# Substitutions in a minibinder against an Alteromonadales acetyltransferase

The starting design was a helical minibinder of 74 residues, modelled against an acetyltransferase from Alteromonadales, possibly one domain of the full protein. All structures and binding effects described here were computed rather than measured.

Target sequence: MSKPVLVLGAGGHAAVVVDMLQQLNCTVLGLVAKEQPKANPVFEGLTWYSSDDDVLSFDRDSILLVNAIGSLPGQEVRFKVHQQFKQLGYSFMTIVSPKAIVSDYAILSEGVQVMPATIVNVNAYIGEGTILNTGSIIEHDCVIGKHNHIAPGAVLSGAVNTGDYVHIATGAKVIQGIQIGERALVGAGATVTKNLESNKTLYVAKPFLR

Starting design: REALEKKVKKYRDELRDYIAENYGDDIAEEFMDDVEEYLANNGGNGAAFEYVKKDPELRRLYIKYRRAYRALKR

Predicted complex (target, then binder):
Amino acid sequence: MSKPVLVLGAGGHAAVVVDMLQQLNCTVLGLVAKEQPKANPVFEGLTWYSSDDDVLSFDRDSILLVNAIGSLPGQEVRFKVHQQFKQLGYSFMTIVSPKAIVSDYAILSEGVQVMPATIVNVNAYIGEGTILNTGSIIEHDCVIGKHNHIAPGAVLSGAVNTGDYVHIATGAKVIQGIQIGERALVGAGATVTKNLESNKTLYVAKPFLR
Amino acid sequence: REALEKKVKKYRDELRDYIAENYGDDIAEEFMDDVEEYLANNGGNGAAFEYVKKDPELRRLYIKYRRAYRALKR
């Protein structure tokens, strides 16, 4: 029986996360968001807390936090919230969708979120706070840094290494053995065939339309 | 079931002894607390996993313990 959780955020990612928590029979204490959550059936019955300070009324040892703030390229809000509450002594839940396939030999660090239909293969290591989003594939021996976002449908081939704060956008593909430096961004649908330096962005070639 | 309980205890002791011998008793206590909290509640101190990332033998012992632990909890 897991600890009750407090969900940070109330947007689209939060809806998916709450749905996963319900499938896991996890007790959700409420949502923390500055603005009132938009109506969503999955949020029915959840208490709304309008300030991050409301988290402080919960004993850090009696709950887990779930960071359901979405990860967008160039945005640090999700990471800063994670860091803020870690410094205050709170812990973040590692969540694996019941609809994901995760090897018994993979390592998932604190606060990792493995979304539905995701595959995490043998000997993969996933760093703290990383989102492996819907339908992504992390092949054998990948080493993924902290606070990455591996977006829906992205595919990392074997032994891919990433630094921290990397964003691999929707449907991007990375071939075997590639190194991707910290804070790099791989654009949606891109195919990565060479190492990508830190802080670089790889763009997709334009399609021809007629 | 009884064989699984013996495995879990054996592997827990092996993991604890390895981390104590190689990193010292204070780190071992913190590490084992973090690991056991993580296995029980899916939460924990991310610092423990930095050791697992960097030390292949520690990683092997952790996975062995975790698999036995999860098999027992089914």
């Amino acid at each position: 029986m897991s600890k009750p959780v407090l969900v940070l955020g109330a947007g689209g990612h939060a809806a998916v996360v709450v749905d996963m928590l319900q499938q896991l029979n996890c007790t959700v204490l409420g949502l923390v968001a500055k603005e009132q959550p938009k109506a969503n059936p999955v949020f029915e019955g959840l208490t709304w807390y309008s300030s991050d300070d409301d988290v402080l009324s919960f004993d850090r040892d009696s709950i887990l936090l779930v960071n359901a703030i979405g990860s967008l390229p160039g945005q640090e809000v999700r990471f800063k919230v994670h860091q803020q509450f870690k410094q205050l002594g709170y812990s973040f839940m590692t969540i694996v969708s019941p609809k994901a396939i995760v090897s018994d030999y993979a390592i998932l660090s604190e606060g990792v979120q493995v979304m539905p239909a995701t595959i995490v293969n043998v000997n993969a290591y996933i760093g703290e706070g990383t989102i492996l989003n819907t339908g992504s594939i992390i092949e054998h021996d990948c080493v993924i840094g902290k606070h990455n976002h591996i977006a829906p449908g992205a595919v990392l081939s074997g032994a891919v290494n990433t630094g921290d704060y990397v964003h691999i956008a929707t449907g991007a593909k990375v071939i075997q053995g590639i190194q991707i430096g910290e804070r790099a961004l791989v654009g949606a649908g891109a195919t990565v065939t060479k190492n990508l330096e830190s802080n670089k962005t790889l763009y997709v070639a334009k399609p021809f339309l007629r | 079931r009884e064989a699984l309980e013996k495995k879990v205890k054996k592997y827990r002791d092996e993991l604890r002894d390895y981390i104590a011998e190689n990193y010292g008793d204070d780190i071992a206590e913190e590490f084992m607390d973090d690991v056991e909290e993580y296995l029980a509640n899916n939460g924990g101190n991310g610092a423990a996993f930095e050791y697992v990332k960097k030390d292949p033998e520690l990683r092997r012992l952790y996975i062995k313990y975790r698999r036995a632990y999860r098999a027992l909890k089914r």

The binder sat mainly on target loops. Its helix 2 and the following loop met target Lys3, Thr94 and Leu108, while helix 3 crossed Ile107, Ser109, Glu110, Tyr125 and Lys146. Helix 4 lay along the target stretch from Asp104 to Ile107. Each variant was built on, and compared with, the best design so far, called the working design.

## Tyr62→Val

The Tyr62→Val variant was predicted to lose much of its affinity. Tyr62, in helix 4, had rested against target Ile107, and with valine no reliable binding pose emerged. The short, branched side chain probably could not cover that hydrophobic residue as the ring had.

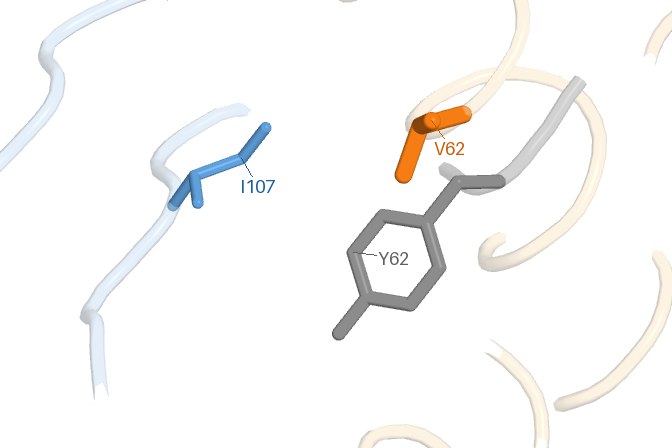
Tyr62→Val beside target Ile107, with the old side chain gray, the new one orange and target residues blue. Here and below, any dashes link polar atoms that lie close in one sampled model; the description keeps to bonds found in a majority of the models.

## Glu50→Trp

With Glu50→Trp, binding was expected to decrease. The helix 3 glutamate had formed a salt bridge with target Lys146, whereas tryptophan found no stable partner. A new hydrogen bond from binder Asn41 to the target Lys3 backbone apparently did not make up for the lost charge pair.

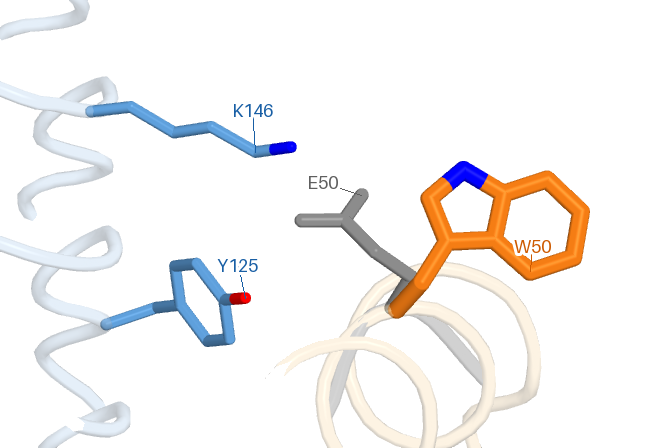
Glu50→Trp with target Tyr125 and Lys146.

## Arg59→Gly

Under Arg59→Gly, the modelled hold on the target weakened. This helix 4 arginine had lain against target Ile107 and hydrogen-bonded to the Asn123 backbone. Glycine, with no side chain for either role, made no lasting contact.

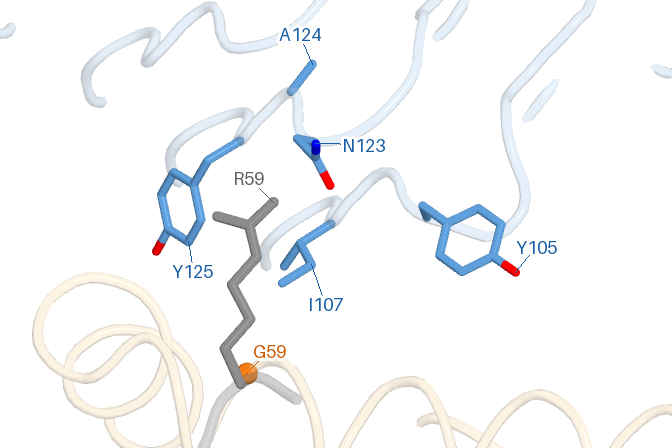
Arg59→Gly near target Ile107 and Asn123.

## Gly44→Trp

The Gly44→Trp variant lost predicted affinity. The loop glycine had only grazed target Ser91, Phe92 and Glu110, and tryptophan merely brushed Thr94. Meanwhile, binder Tyr38 lost its contacts with target Thr94 and Leu108, and binder Asn42 lost its backbone hydrogen bond to Thr94. The bulky ring seemed to dislodge its neighbours.

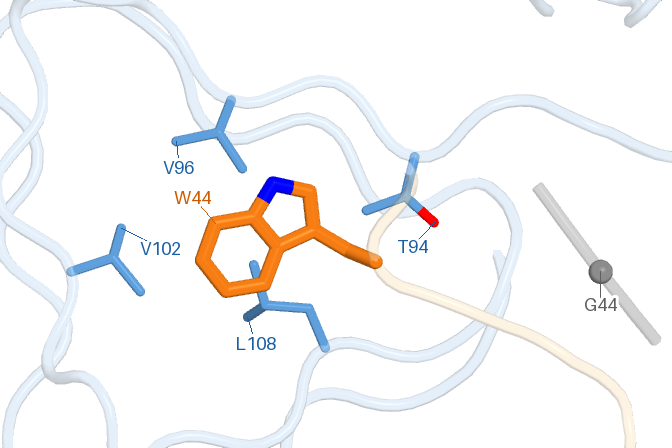
Gly44→Trp near target Thr94 and Leu108, with the old binder laid onto the new pose.

## Arg67→Glu

Binding was expected to fall sharply with Arg67→Glu. In helix 4, Arg67 had packed against target Asp104 and Tyr105, forming a salt bridge with the first and a hydrogen bond with the second. The variant could not be placed with confidence, plausibly because the salt bridge was gone and two acids would face each other.

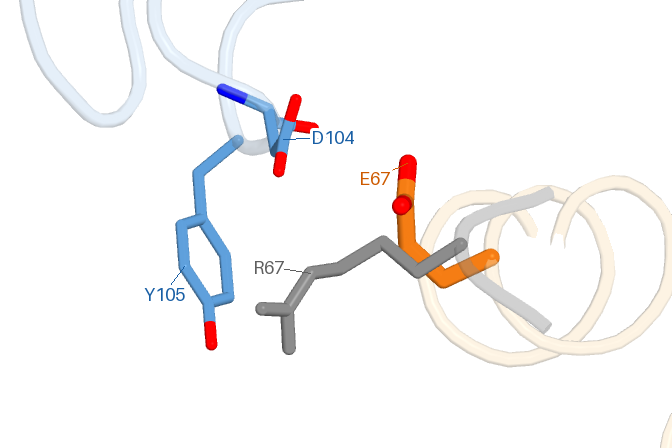
Arg67→Glu with target Asp104 and Tyr105.

## Arg66→Gly

With Arg66→Gly in place, the target was predicted to be held far more weakly. Arg66 had hydrogen-bonded to the backbone of target Asp104 and Ala106, and no convincing complex formed without it. Glycine cannot supply those side-chain bonds and may also have loosened helix 4.

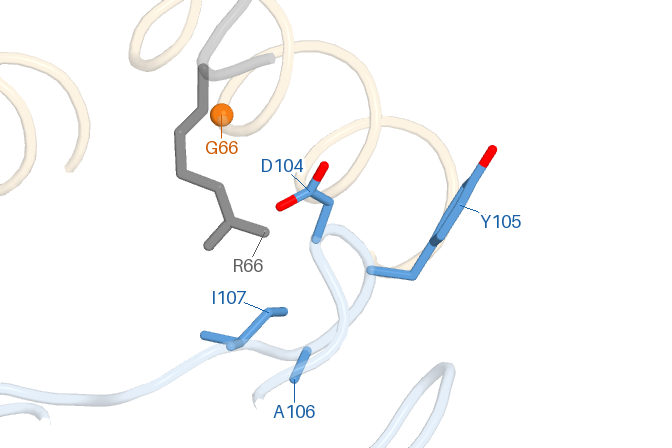
Arg66→Gly along target Asp104 to Ile107.

## Arg67→Tyr

The Arg67→Tyr variant showed a large loss of computed affinity and no dependable pose. Tyrosine can pack and donate a hydrogen bond, but cannot form a salt bridge with target Asp104. Together with the glutamate result, this suggested that the positive charge itself mattered.

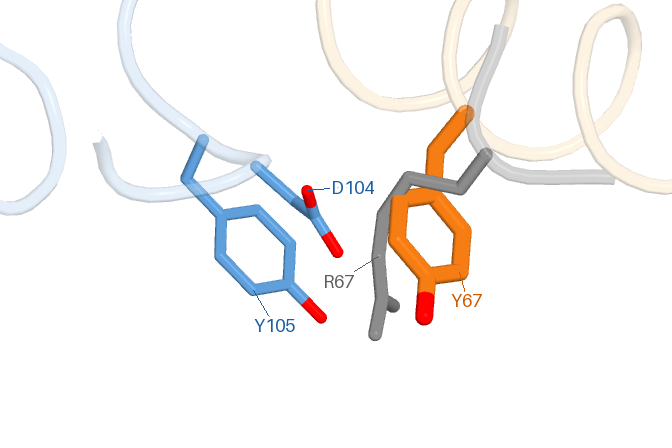
Arg67→Tyr with target Asp104 and Tyr105.

## Gly43→Asp

Once Gly43→Asp was introduced, expected binding dropped steeply. The loop glycine had only skimmed target Leu64 and Phe92, yet the variant's placement became uncertain. Such faint contacts did not explain the loss, though a charge beside hydrophobic residues, or a stiffer turn, might.

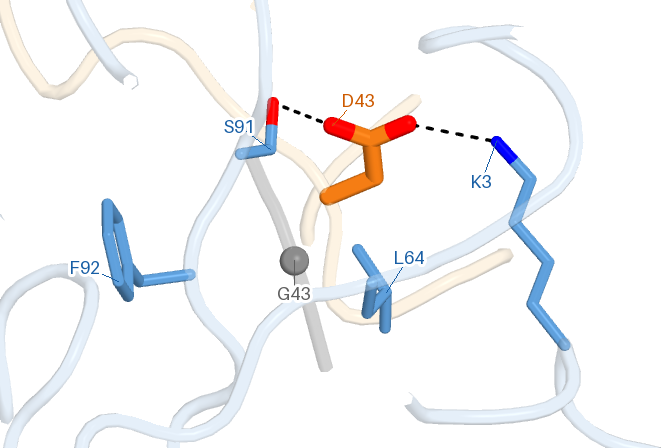
Gly43→Asp near target Leu64 and Phe92.

## Asn41→Glu

Asn41→Glu loosened the predicted hold on the target. The helix 2 asparagine had leaned on target Lys3, and glutamate kept that contact while adding a salt bridge. The contacts therefore did not account for the outcome. Binder Glu37 already paired with this lysine, so another acid may have had little to offer.

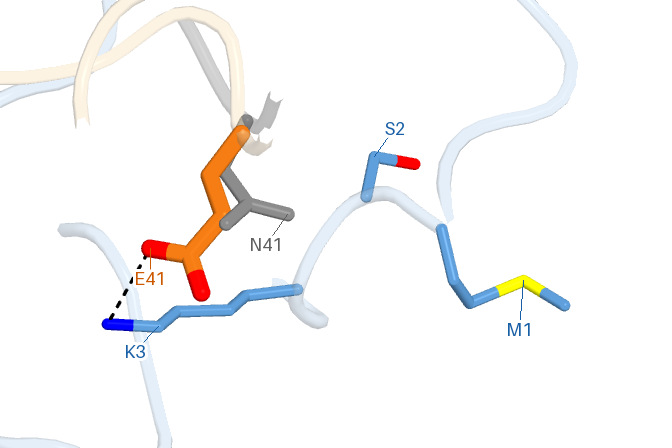
Asn41→Glu beside target Met1, Ser2 and Lys3.

## Arg59→Tyr

The Arg59→Tyr variant was predicted to give up much of its affinity, and had no credible pose. As with glycine here, the likely cost was arginine's ability to lie on target Ile107 while bonding to the Asn123 backbone. A rigid ring may also have been hard to accommodate.

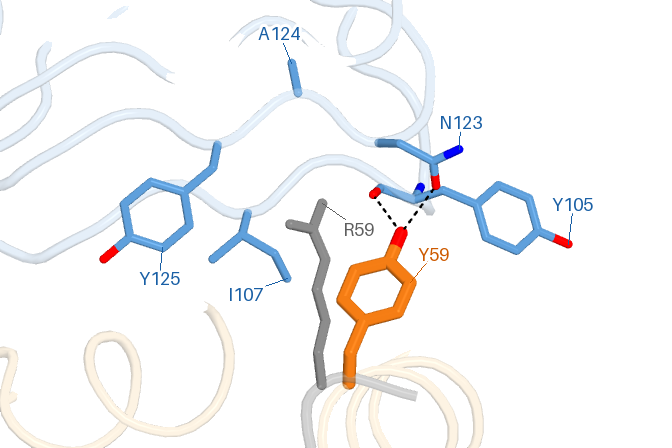
Arg59→Tyr near target Ile107 and Asn123.

## Gly46→Ala

With Gly46→Ala, binding was expected to increase. This helix 3 position kept its backbone hydrogen bond to target Glu110, and the new methyl group packed against Glu128. Alanine also favors a helix more than glycine does, which may have helped. The variant became the working design.

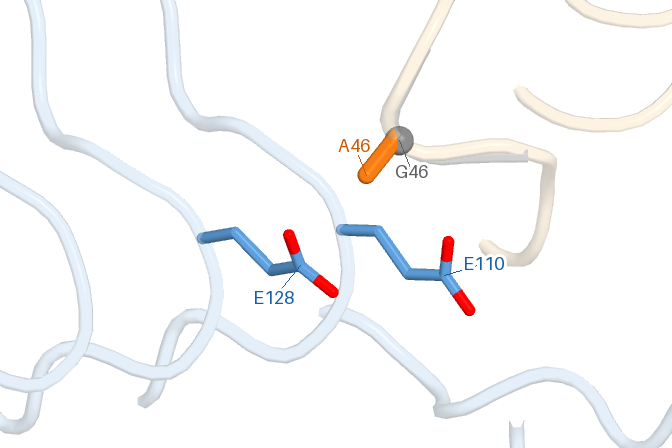
Gly46→Ala with target Glu110 and Glu128.

## Lys53→His

Adding Lys53→His to the Ala46 design weakened its modelled grip. Both side chains lay against target Tyr125 from helix 3, and binder Arg59 even gained a hydrogen bond to the target Tyr105 backbone. The contacts gave no clear reason for the decline.

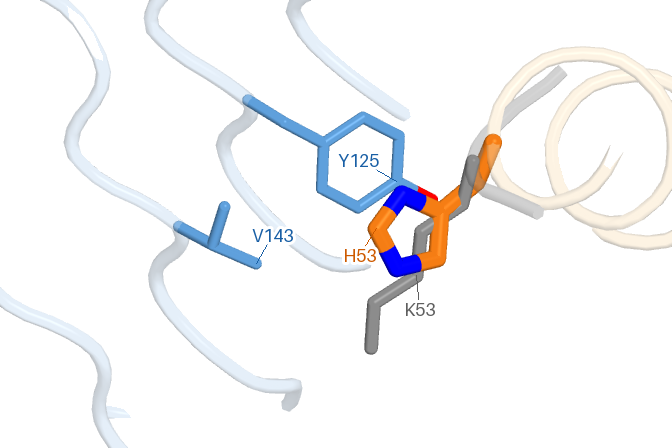
Lys53→His in the Ala46 design, with target Tyr125 and Val143.

## Gly44→Glu

The Gly44→Glu variant suffered a large predicted loss of affinity. Glycine had sat at the fringe of target Lys86, Ser91, Phe92 and Glu110, and glutamate left the pose unresolved. Since tryptophan had also fared poorly, this loop position probably needed glycine's small size or backbone freedom.

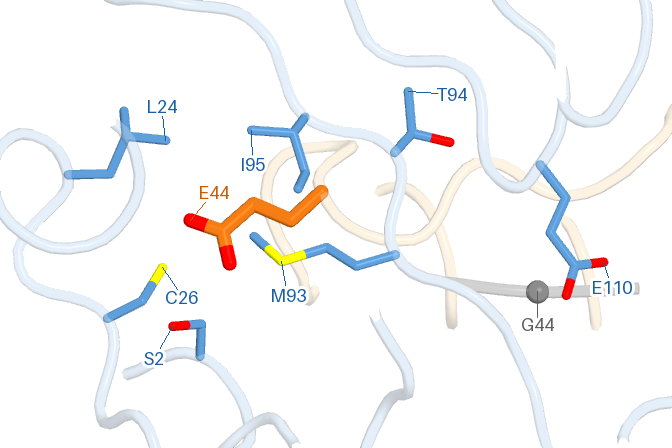
Gly44→Glu near target Met93, Thr94 and Glu110, with the variant laid onto the earlier design's pose.

## Ala46→Asn

Under Ala46→Asn, expected binding fell below that of the working design. Asparagine retained alanine's contacts, added packing against target Glu110 and hydrogen-bonded to Glu128. Elsewhere, binder Tyr38 gained a hydrogen bond to target Thr94, while binder Asn42 slipped off Met93. The added contacts brought no benefit, perhaps because asparagine, like glycine, suits a helix less well than alanine.

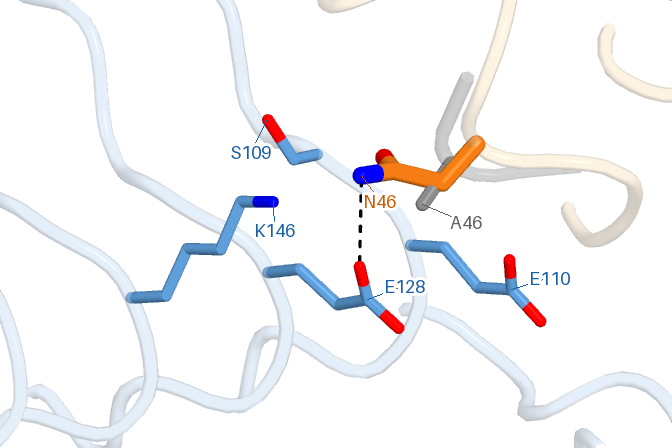
Ala46→Asn with target Glu110 and Glu128.

## Glu50→Met

With Glu50→Met, the target was predicted to be held much less tightly, and no trustworthy pose remained. Methionine, like tryptophan, could not form the salt bridge to target Lys146. Both results pointed to the negative charge as the useful feature.

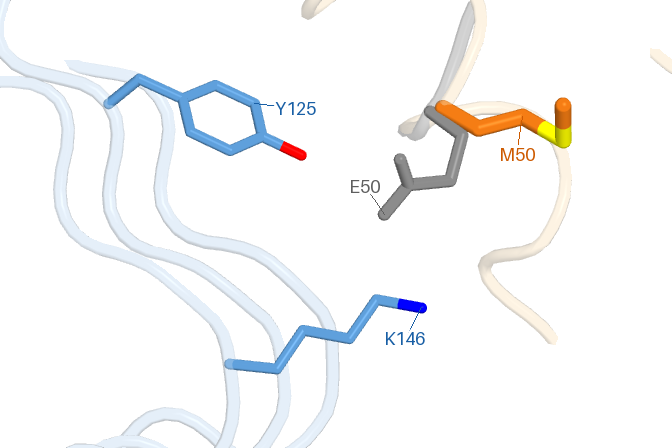
Glu50→Met with target Tyr125 and Lys146.

## Phe49→Ala

The Phe49→Ala variant gained greatly in predicted affinity. In helix 3, phenylalanine had packed against target Ile107 and Ser109, with a backbone hydrogen bond to Tyr125. Alanine gave up Ile107, kept the other interactions and also packed against Tyr125.

The surrounding contacts shifted too. Binder Asn45 hydrogen-bonded to the target Leu108 backbone, which binder Tyr38 released. Binder Arg59 gained a bond to the target Tyr105 backbone and packing against Asn123, while binder Ala46 lost its Glu110 hydrogen bond and Glu128 contact. Removing the ring probably let the binder settle into a better fit. This variant, carrying Ala46 and Ala49, became the working design.

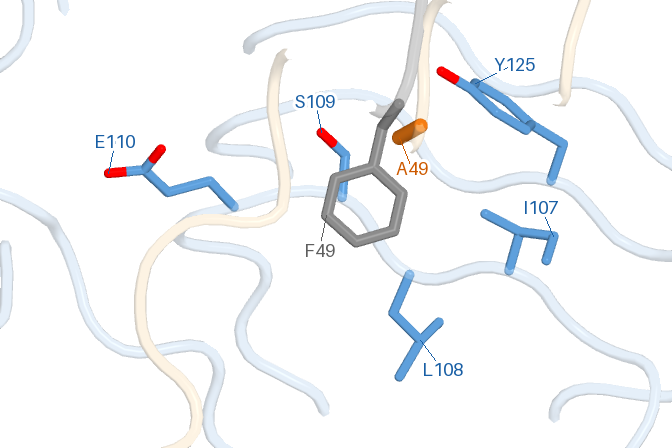
Phe49→Ala with target Ile107, Ser109 and Tyr125.

## Lys53→His with Ala49 present

In this background, Lys53→His was expected to leave binding about level. Histidine stayed on target Tyr125 and also reached Val143, but binder Ala49 lost its packing and backbone hydrogen bond with Tyr125. These changes may have cancelled out, and the working design kept lysine. The contrast with the earlier histidine variant suggested that the effect depended on neighbouring residues.

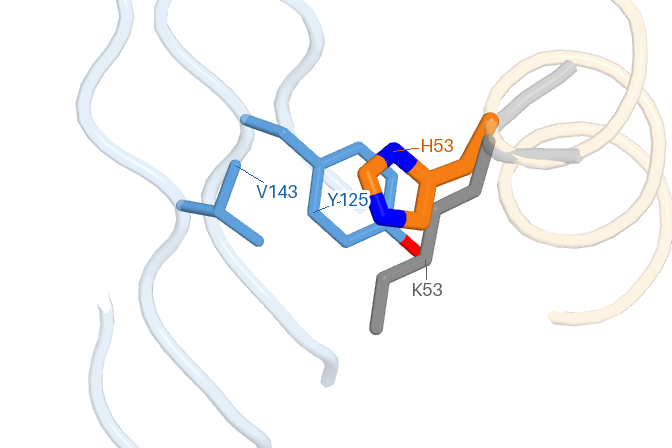
Lys53→His in the Ala49 design, with target Tyr125 and Val143.

## Lys53→Asp

With Lys53→Asp, the modelled hold became far weaker. Aspartate still touched target Tyr125, but binder Ala49 lost its backbone hydrogen bond to that residue, and binder Arg59 no longer packed against target Asn123. Histidine had broken the same Ala49 bond without a net penalty, so aspartate's short reach or negative charge was the likelier cause.

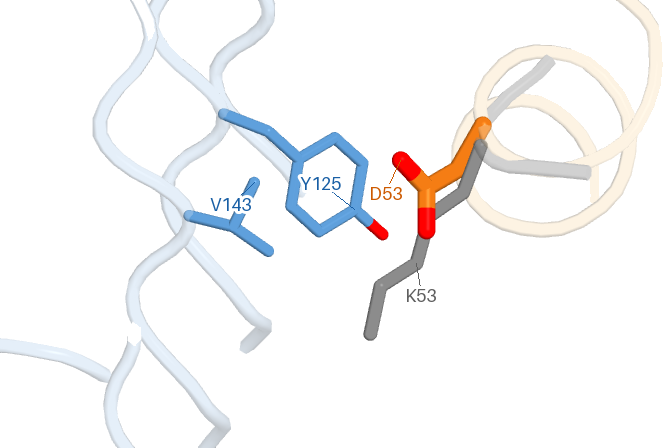
Lys53→Asp with target Tyr125 and Val143.

## The final design

The best design overall carried Gly46→Ala + Phe49→Ala. It was predicted to bind far better than the starting design, with a confidently modelled interface.

Final sequence: REALEKKVKKYRDELRDYIAENYGDDIAEEFMDDVEEYLANNGGNAAAAEYVKKDPELRRLYIKYRRAYRALKR

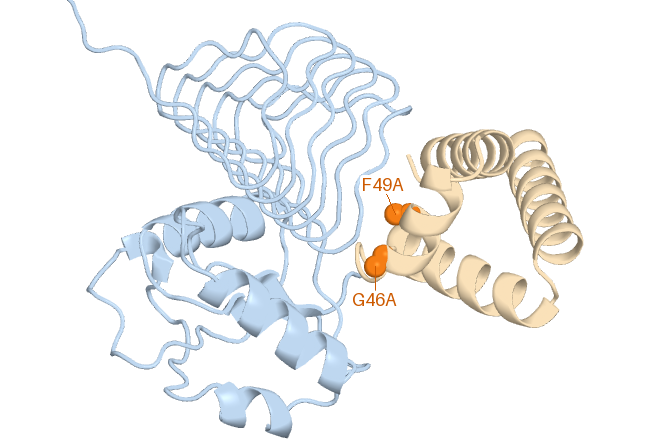
The final complex, with the target pale blue, the binder pale orange and the Gly46→Ala + Phe49→Ala side chains as orange spheres.

## What the target wants from a binder

The predictions favored long, basic side chains on helix 4. Arg59 reached the backbone of target Tyr105, Asn123 and Ala124, Arg66 bonded to the Asp104 and Ala106 backbone, and Arg67 paired with Asp104. Target Ile107 called for nonpolar cover, supplied by the Tyr62 ring alongside the untested binder residues Val52 and Ile63.

On helix 3, the predictions favored small alanines at positions 46 and 49, an acid at 50 facing target Lys146, and lysine at 53 against target Tyr125, with histidine comparable only when Ala49 was present. Binder Glu37, Tyr38, Asn41, Asn42 and Asn45 completed the interface at target Lys3, Met93, Thr94 and Leu108, and the loop did best with glycines at 43 and 44.

The changes to avoid, by these predictions, were replacing the helix 4 arginines, shrinking Tyr62, removing the charge at 50, putting bulk or charge in place of the loop glycines, and adding an acid at 41 or 53. A large ring at 49 was also disfavored, and an extra polar contact did not by itself improve predicted binding.